Designing a nanobody against a DnaK suppressor-like protein

The target is a DnaK suppressor protein-like N-terminal domain-containing protein from Gammaproteobacteria.

Target sequence: MTIDLQAKKAELLSKREELLNRLDAIKKDYANGLSADSEEQALQLENAEVLAEISRVTNEDLQKVTQAIERIEHELAQ

Starting nanobody, numbered sequentially rather than by an antibody scheme: DVQLQASGGGSVQAGGSLRLSCVASQNILTFRRLGWYRQVPGSQRERVALIYLDYIGYAGSVEGRFTISRDNAKNSIYLQMNNLKPEDSAVYYCRAINSGSYWGQGTQVTVSS

All structures and binding outcomes here are computed predictions, and none has been checked by experiment.

1. What happens when R95K exchanges one positive side chain for another in the binder's CDR3? Predicted binding is essentially unchanged. R95 forms a salt bridge with target E46, whereas lysine only grazes target L43, E46 and N47. That bridge appears dispensable, and the starting design remains the running best.

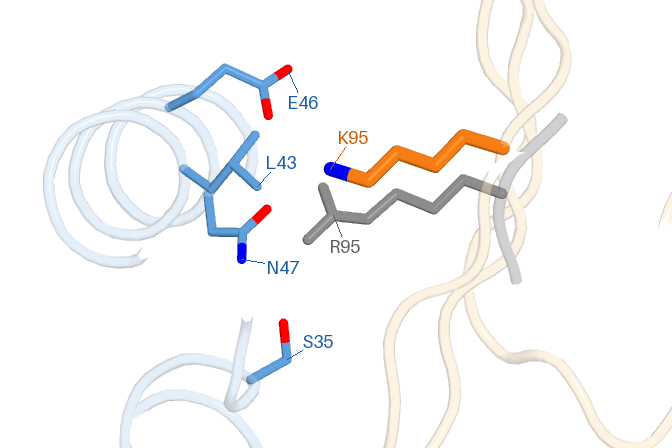
R95K beside target L43, E46 and N47, with the old side chain gray, the new one orange and target residues blue. Each close-up shows one of several predicted models, with close polar atoms joined by dashes; the description keeps to bonds found in a majority of the models.

2. How does the binder fare with R33L/I97L, which places leucines in CDR1 and CDR3? Predicted binding stays about the same, so neither mutation is kept. Position 33 still rests against target V50 but loses its salt bridge to E46 and hydrogen bond to N47, and binder R95 also loses its bridge. L97 gains packing against target loop residues L34 and S35, which may offset those losses.

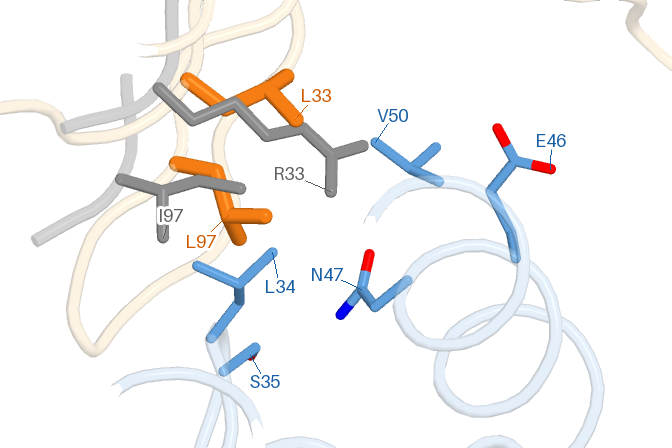
R33L/I97L with target L34, S35, E46, N47 and V50.

3. What does Y55V/R95E do, shrinking a CDR2 residue and reversing a CDR3 charge? It sharply reduces predicted binding, and the variant cannot be placed reliably on the target. In the running best, Y55 lies against target R22, I54 and V57. Valine probably cannot cover that patch, and E95 could repel target E46, but this pair cannot separate the two effects.

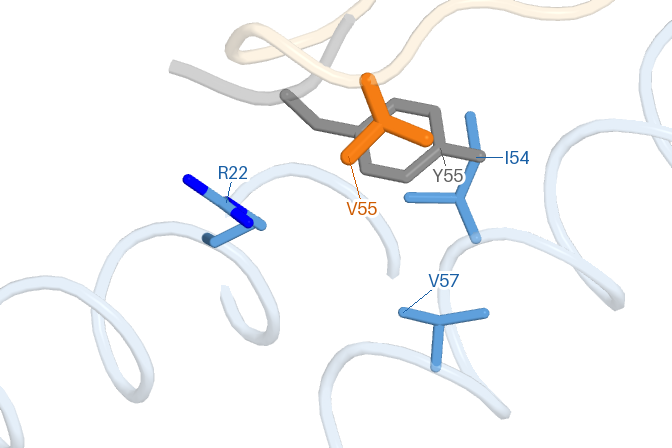
Y55V with target R22, I54 and V57.

4. What follows from R32I/L50W, an isoleucine in CDR1 and a tryptophan in CDR2? Predicted binding falls steeply, leaving no dependable model of the complex. R32 packs against target A25 and D29 and pairs with the latter's charge, which isoleucine cannot do. Binder L50 only brushes target V50 and I54, yet there may be too little room for tryptophan.

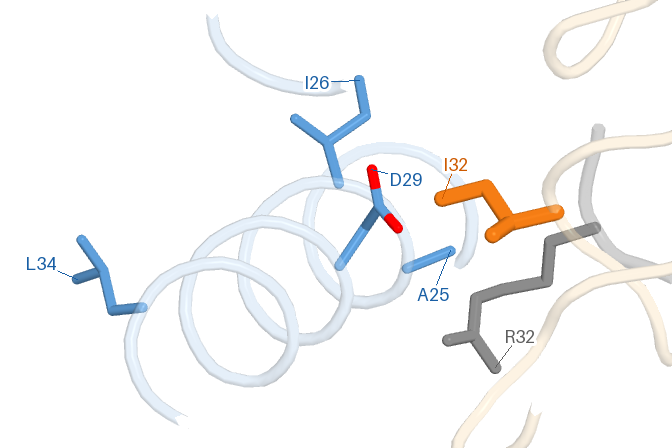
R32I with target A25, I26, D29 and L34.

5. Does R33M/L53V/I97V, with one mutation in each CDR, shift the prediction? Predicted binding is about level, and the starting design stays. M33 packs against target L34 and V50, and V97 against target L34 and S35. These gains seem to balance the losses: binder positions 33 and 95 no longer bridge to target E46, and the shorter V53 gives up packing against target R22.

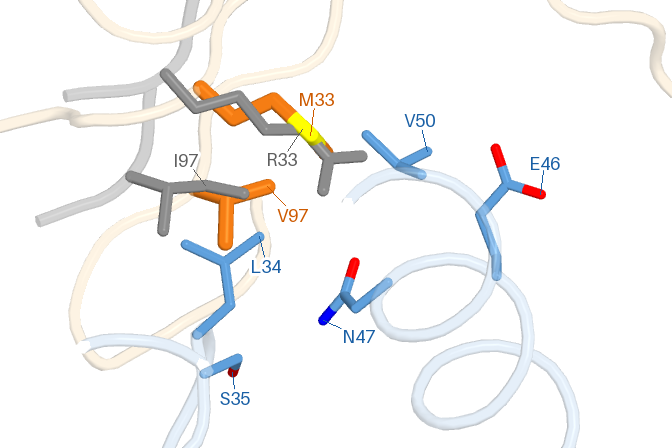
R33M and I97V with target L34, S35, E46, N47 and V50.

6. What is the effect of Y52E alone, in CDR2? Predicted binding is greatly reduced, with no trustworthy bound arrangement. Y52 nestles among target R22, A25, I26, L51 and I54, and hydrogen bonds to D29 and the backbone of A25 and I26. Glutamate removes the ring and would bring a negative charge near target D29, both likely a poor match for this site.

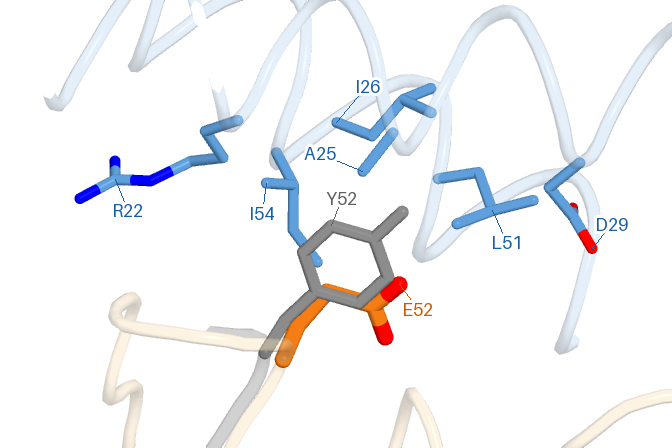
Y52E with target R22, A25, I26, D29, L51 and I54.

7. How does R33Y/L50N/Y52F compare with the running best? Predicted binding is reduced, and the nanobody sits differently. Y33 now meets target E53 and I54, while binder N50 makes only glancing contact. F52 packs against target V50 and I54 without the tyrosine's hydrogen bonds. The missing hydroxyl may help set the orientation, although any of these mutations could cause the shift.

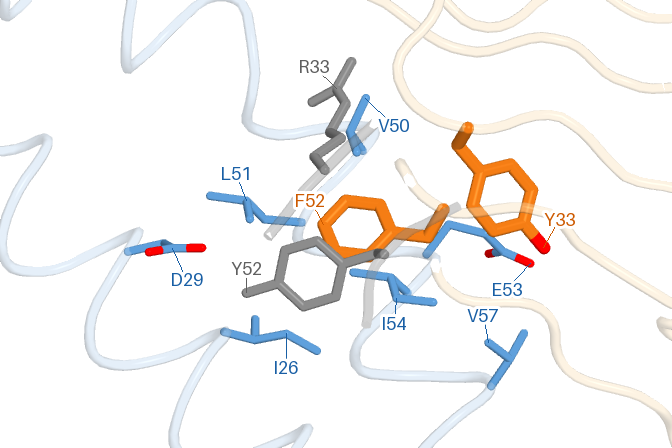
Y52F and R33Y with target I26, D29, V50, E53 and I54.

8. What comes of R33M/D54G, which removes a charge from both CDR1 and CDR2? Predicted binding improves, and this variant becomes the running best. D54 bridges to target R22 but also lies near the negative E18. Glycine removes both interactions, and neighboring binder L53 gains a backbone hydrogen bond to target R22. M33 has no stable contact, and binder Y37 and R95 let go of target E46. Relief of repulsion and a freer backbone at position 54 plausibly explain the gain, though D54G is not tested alone.

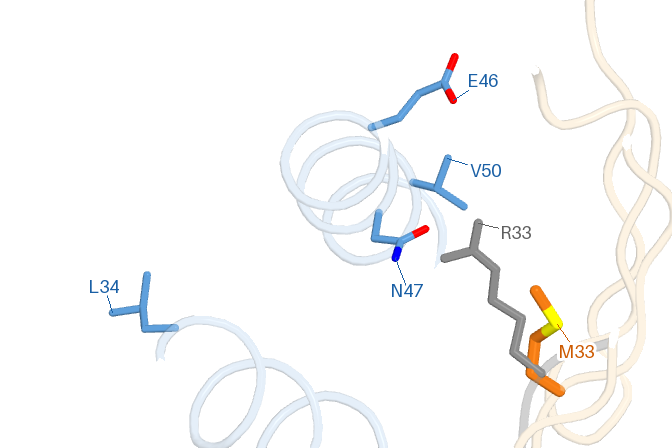
R33M with target L34, E46, N47 and V50.

9. What if L53W/G54R/Y55W enlarges three consecutive CDR2 residues? A large reduction in predicted binding follows, and no reliable placement emerges. In the running best, L53 and Y55 both lean on target R22, with G54 close by. The added bulk may crowd this helical surface, and the new arginine may be repelled by target R22.

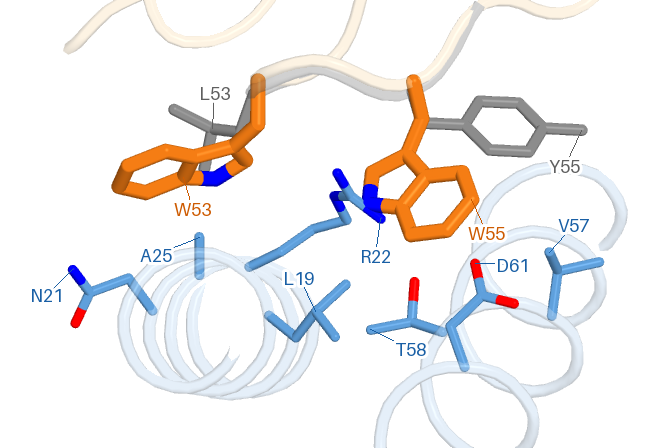
Y55W and L53W overlaid on the earlier design's pose, with target L19, R22, A25 and V57.

10. Where does Y52I/G54R, also in CDR2, take the design? Predicted binding drops far below that of the running best, without a credible bound structure. Isoleucine is hydrophobic but cannot reproduce the tyrosine's hydrogen bond to target D29, while arginine adds bulk and charge beside target E18 and R22. Either mutation could be responsible.

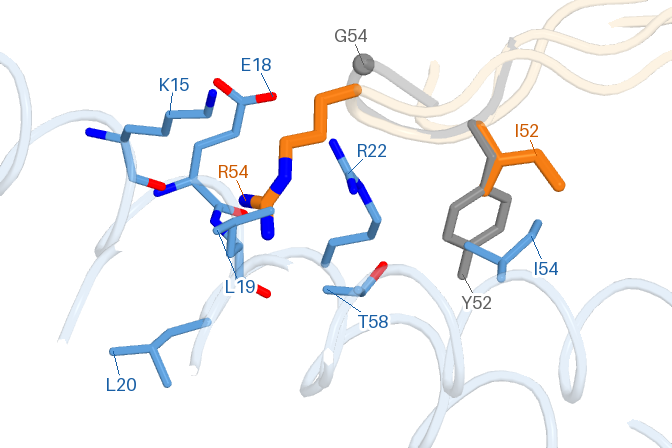
Y52I/G54R overlaid on the earlier design's pose, with target E18, L19, R22 and I54.

11. How does the interface respond to Y52K/R95H? Predicted binding is strongly reduced, and the binder's position becomes uncertain. R95 only skims target L43 and N47 at this stage, so losing the extensively engaged Y52 is the likelier cause. A flexible, charged lysine is probably a poor substitute for a ring against target I26, L51 and I54.

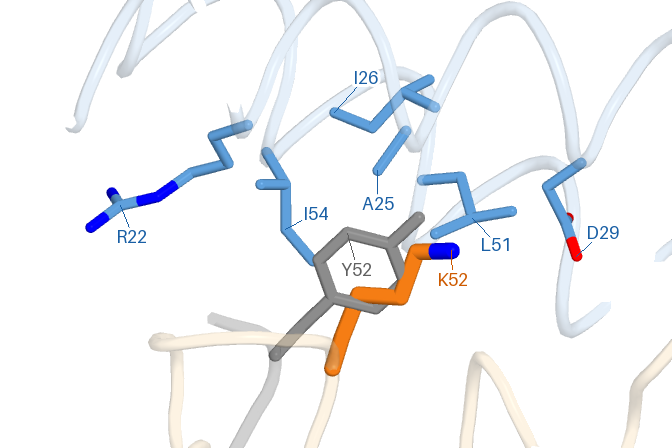
Y52K with target R22, A25, I26, D29, L51 and I54.

12. What does the single CDR2 mutation Y55R bring? It reduces predicted binding by a wide margin and yields no convincing complex. Tyrosine covers the hydrophobic target residues I54 and V57 and lies against R22. Arginine would put a positive charge next to that target arginine, so the patch seems to prefer an uncharged ring.

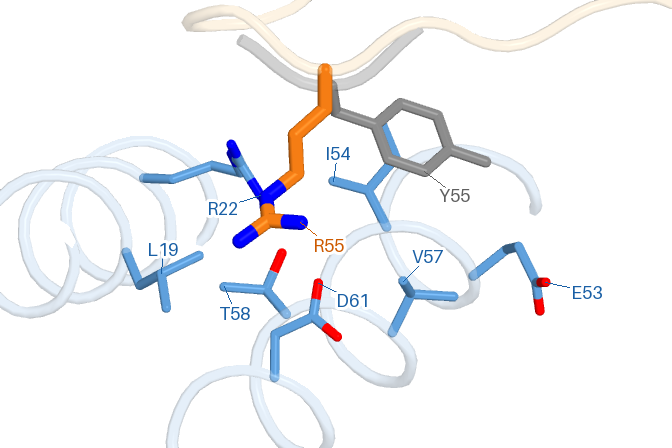
Y55R overlaid on the earlier design's pose, with target R22, I54, V57 and D61.

13. What happens when M33W puts a large aromatic side chain in CDR1? Predicted binding is improved, and the mutation is carried forward. Where methionine has no lasting partner, tryptophan packs against target L34, V50 and L51, apparently spanning a hydrophobic patch between loop and helix. Binder R32 gains a hydrogen bond to the backbone of target L34, and binder R95 a salt bridge to target E39, although Y52 stops packing against target A25.

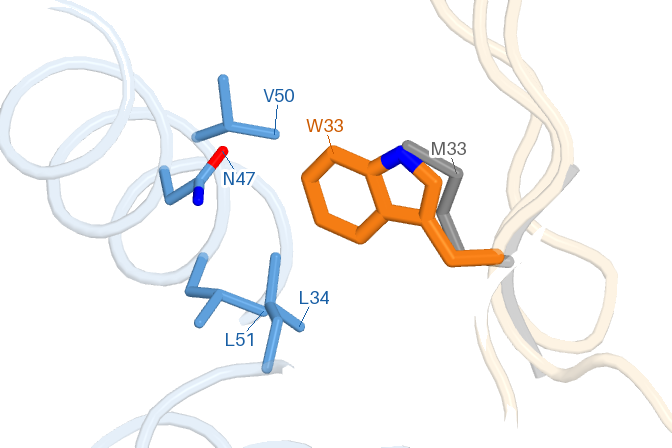
M33W with target L34, N47, V50 and L51.

14. How does G54D/S101H fare, restoring the CDR2 aspartate and adding a CDR3 histidine? Predicted binding is much reduced. D54 again bridges to target R22 and sits near the like-charged E18, while H101 packs against target D37. However, binder L53 loses its backbone hydrogen bond, and binder R32 loses both its packing against target D29 and its bond to L34. The new contacts seem to cost more than they supply.

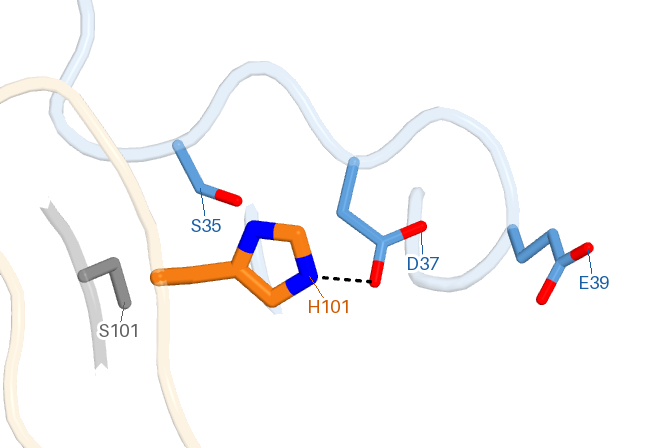
S101H with target S35, D37 and E39.

15. What about G54H/G100L, which replaces glycines in CDR2 and CDR3? The result is a steep reduction in predicted binding. H54 rests on target E18, and L100 hardly reaches target A36. The hydrogen bonds from binder L53 to target R22 and from binder R32 to target L34 disappear again. This suggests that glycine at 54 permits a favorable loop shape, though the accompanying mutations may contribute.

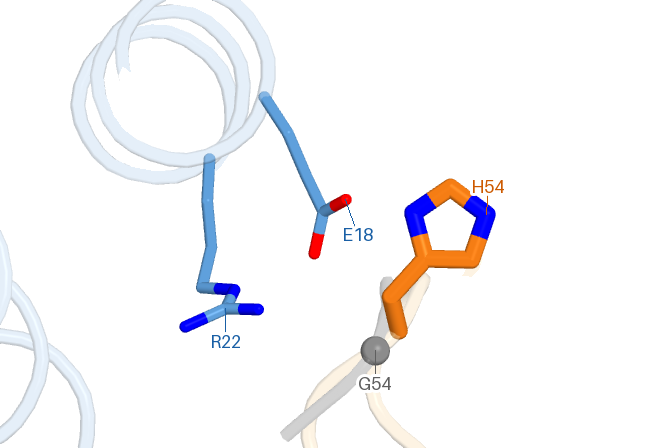
G54H with target E18 and R22.

16. What does I97V/G100R/S101T, entirely within CDR3, do? It improves predicted binding and becomes the running best. V97 maintains the packing against target L34. Positions 100 and 101, previously in faint contact, now engage the target's acidic loop: R100 forms a salt bridge with D37, and T101 hydrogen bonds to S35 and E39 and makes a backbone hydrogen bond with D37. Binder R95 adds packing against target L43 and a hydrogen bond to N47. A better polar match probably explains the gain, but the credit belongs to the set.

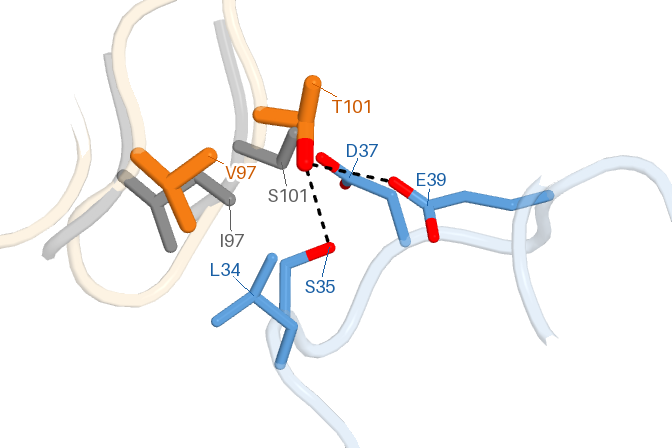
S101T and I97V with target L34, S35, D37 and E39.

17. What results from R32L alone, in CDR1? Predicted binding is heavily reduced. Leucine scarcely meets target D29 and can make neither arginine's salt bridge there nor its hydrogen bond to the backbone of target L34. Although W33 gains packing against target N47, CDR3 loosens: R95 loses its bridge to target E39, S99 its backbone bond with target A36, and R100 its packing against target D37. R32 thus appears to steady contacts beyond its own.

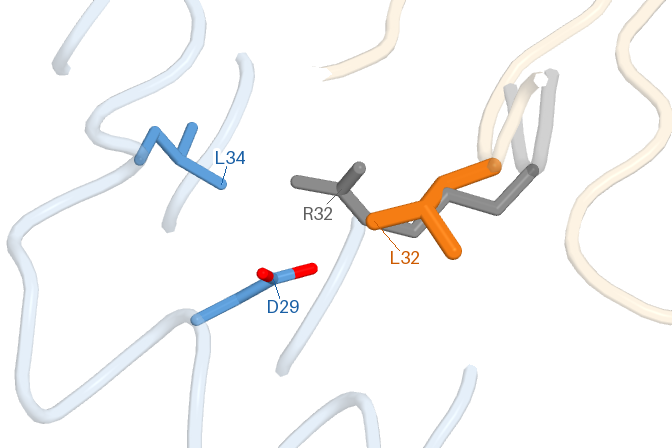
R32L with target D29 and L34.

The best design overall is variant 16, which carries R33W/D54G/I97V/G100R/S101T relative to the start. Its predicted binding is greatly improved over the starting nanobody's, and its interface is modelled with confidence.

Final sequence: DVQLQASGGGSVQAGGSLRLSCVASQNILTFRWLGWYRQVPGSQRERVALIYLGYIGYAGSVEGRFTISRDNAKNSIYLQMNNLKPEDSAVYYCRAVNSRTYWGQGTQVTVSS

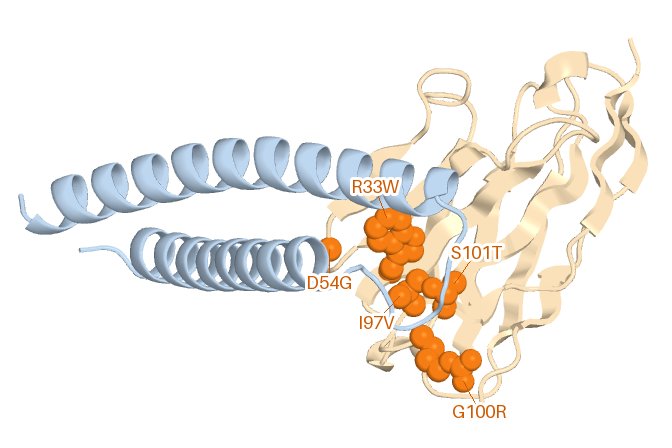
The whole final complex, with the target pale blue, the binder pale orange and side chains that differ from the start as orange spheres.

On the target's helices, the predictions favor tyrosines at binder positions 52 and 55. Y52 combines hydrophobic packing with hydrogen bonds around target I26 and D29, while Y55 covers target R22, I54 and V57. Between them, glycine at binder position 54 accompanies a backbone hydrogen bond from L53 and keeps negative charge away from target E18.

In CDR1, they favor arginine at 32 to pair with target D29, and tryptophan at 33 to reach target L34, V50 and L51. In CDR3, the favored combination is a small hydrophobic V97 against target L34, with positive R95 and R100 and polar T101 facing target D37 and E39. Framework R47 retains a salt bridge to target E46, but the bridges to it from binder positions 33 and 95 appear expendable.

The predictions argue against charged replacements for either tyrosine and against aliphatic replacements for R32. Larger residues in place of G54 also look best avoided, although that evidence comes only from combined mutations.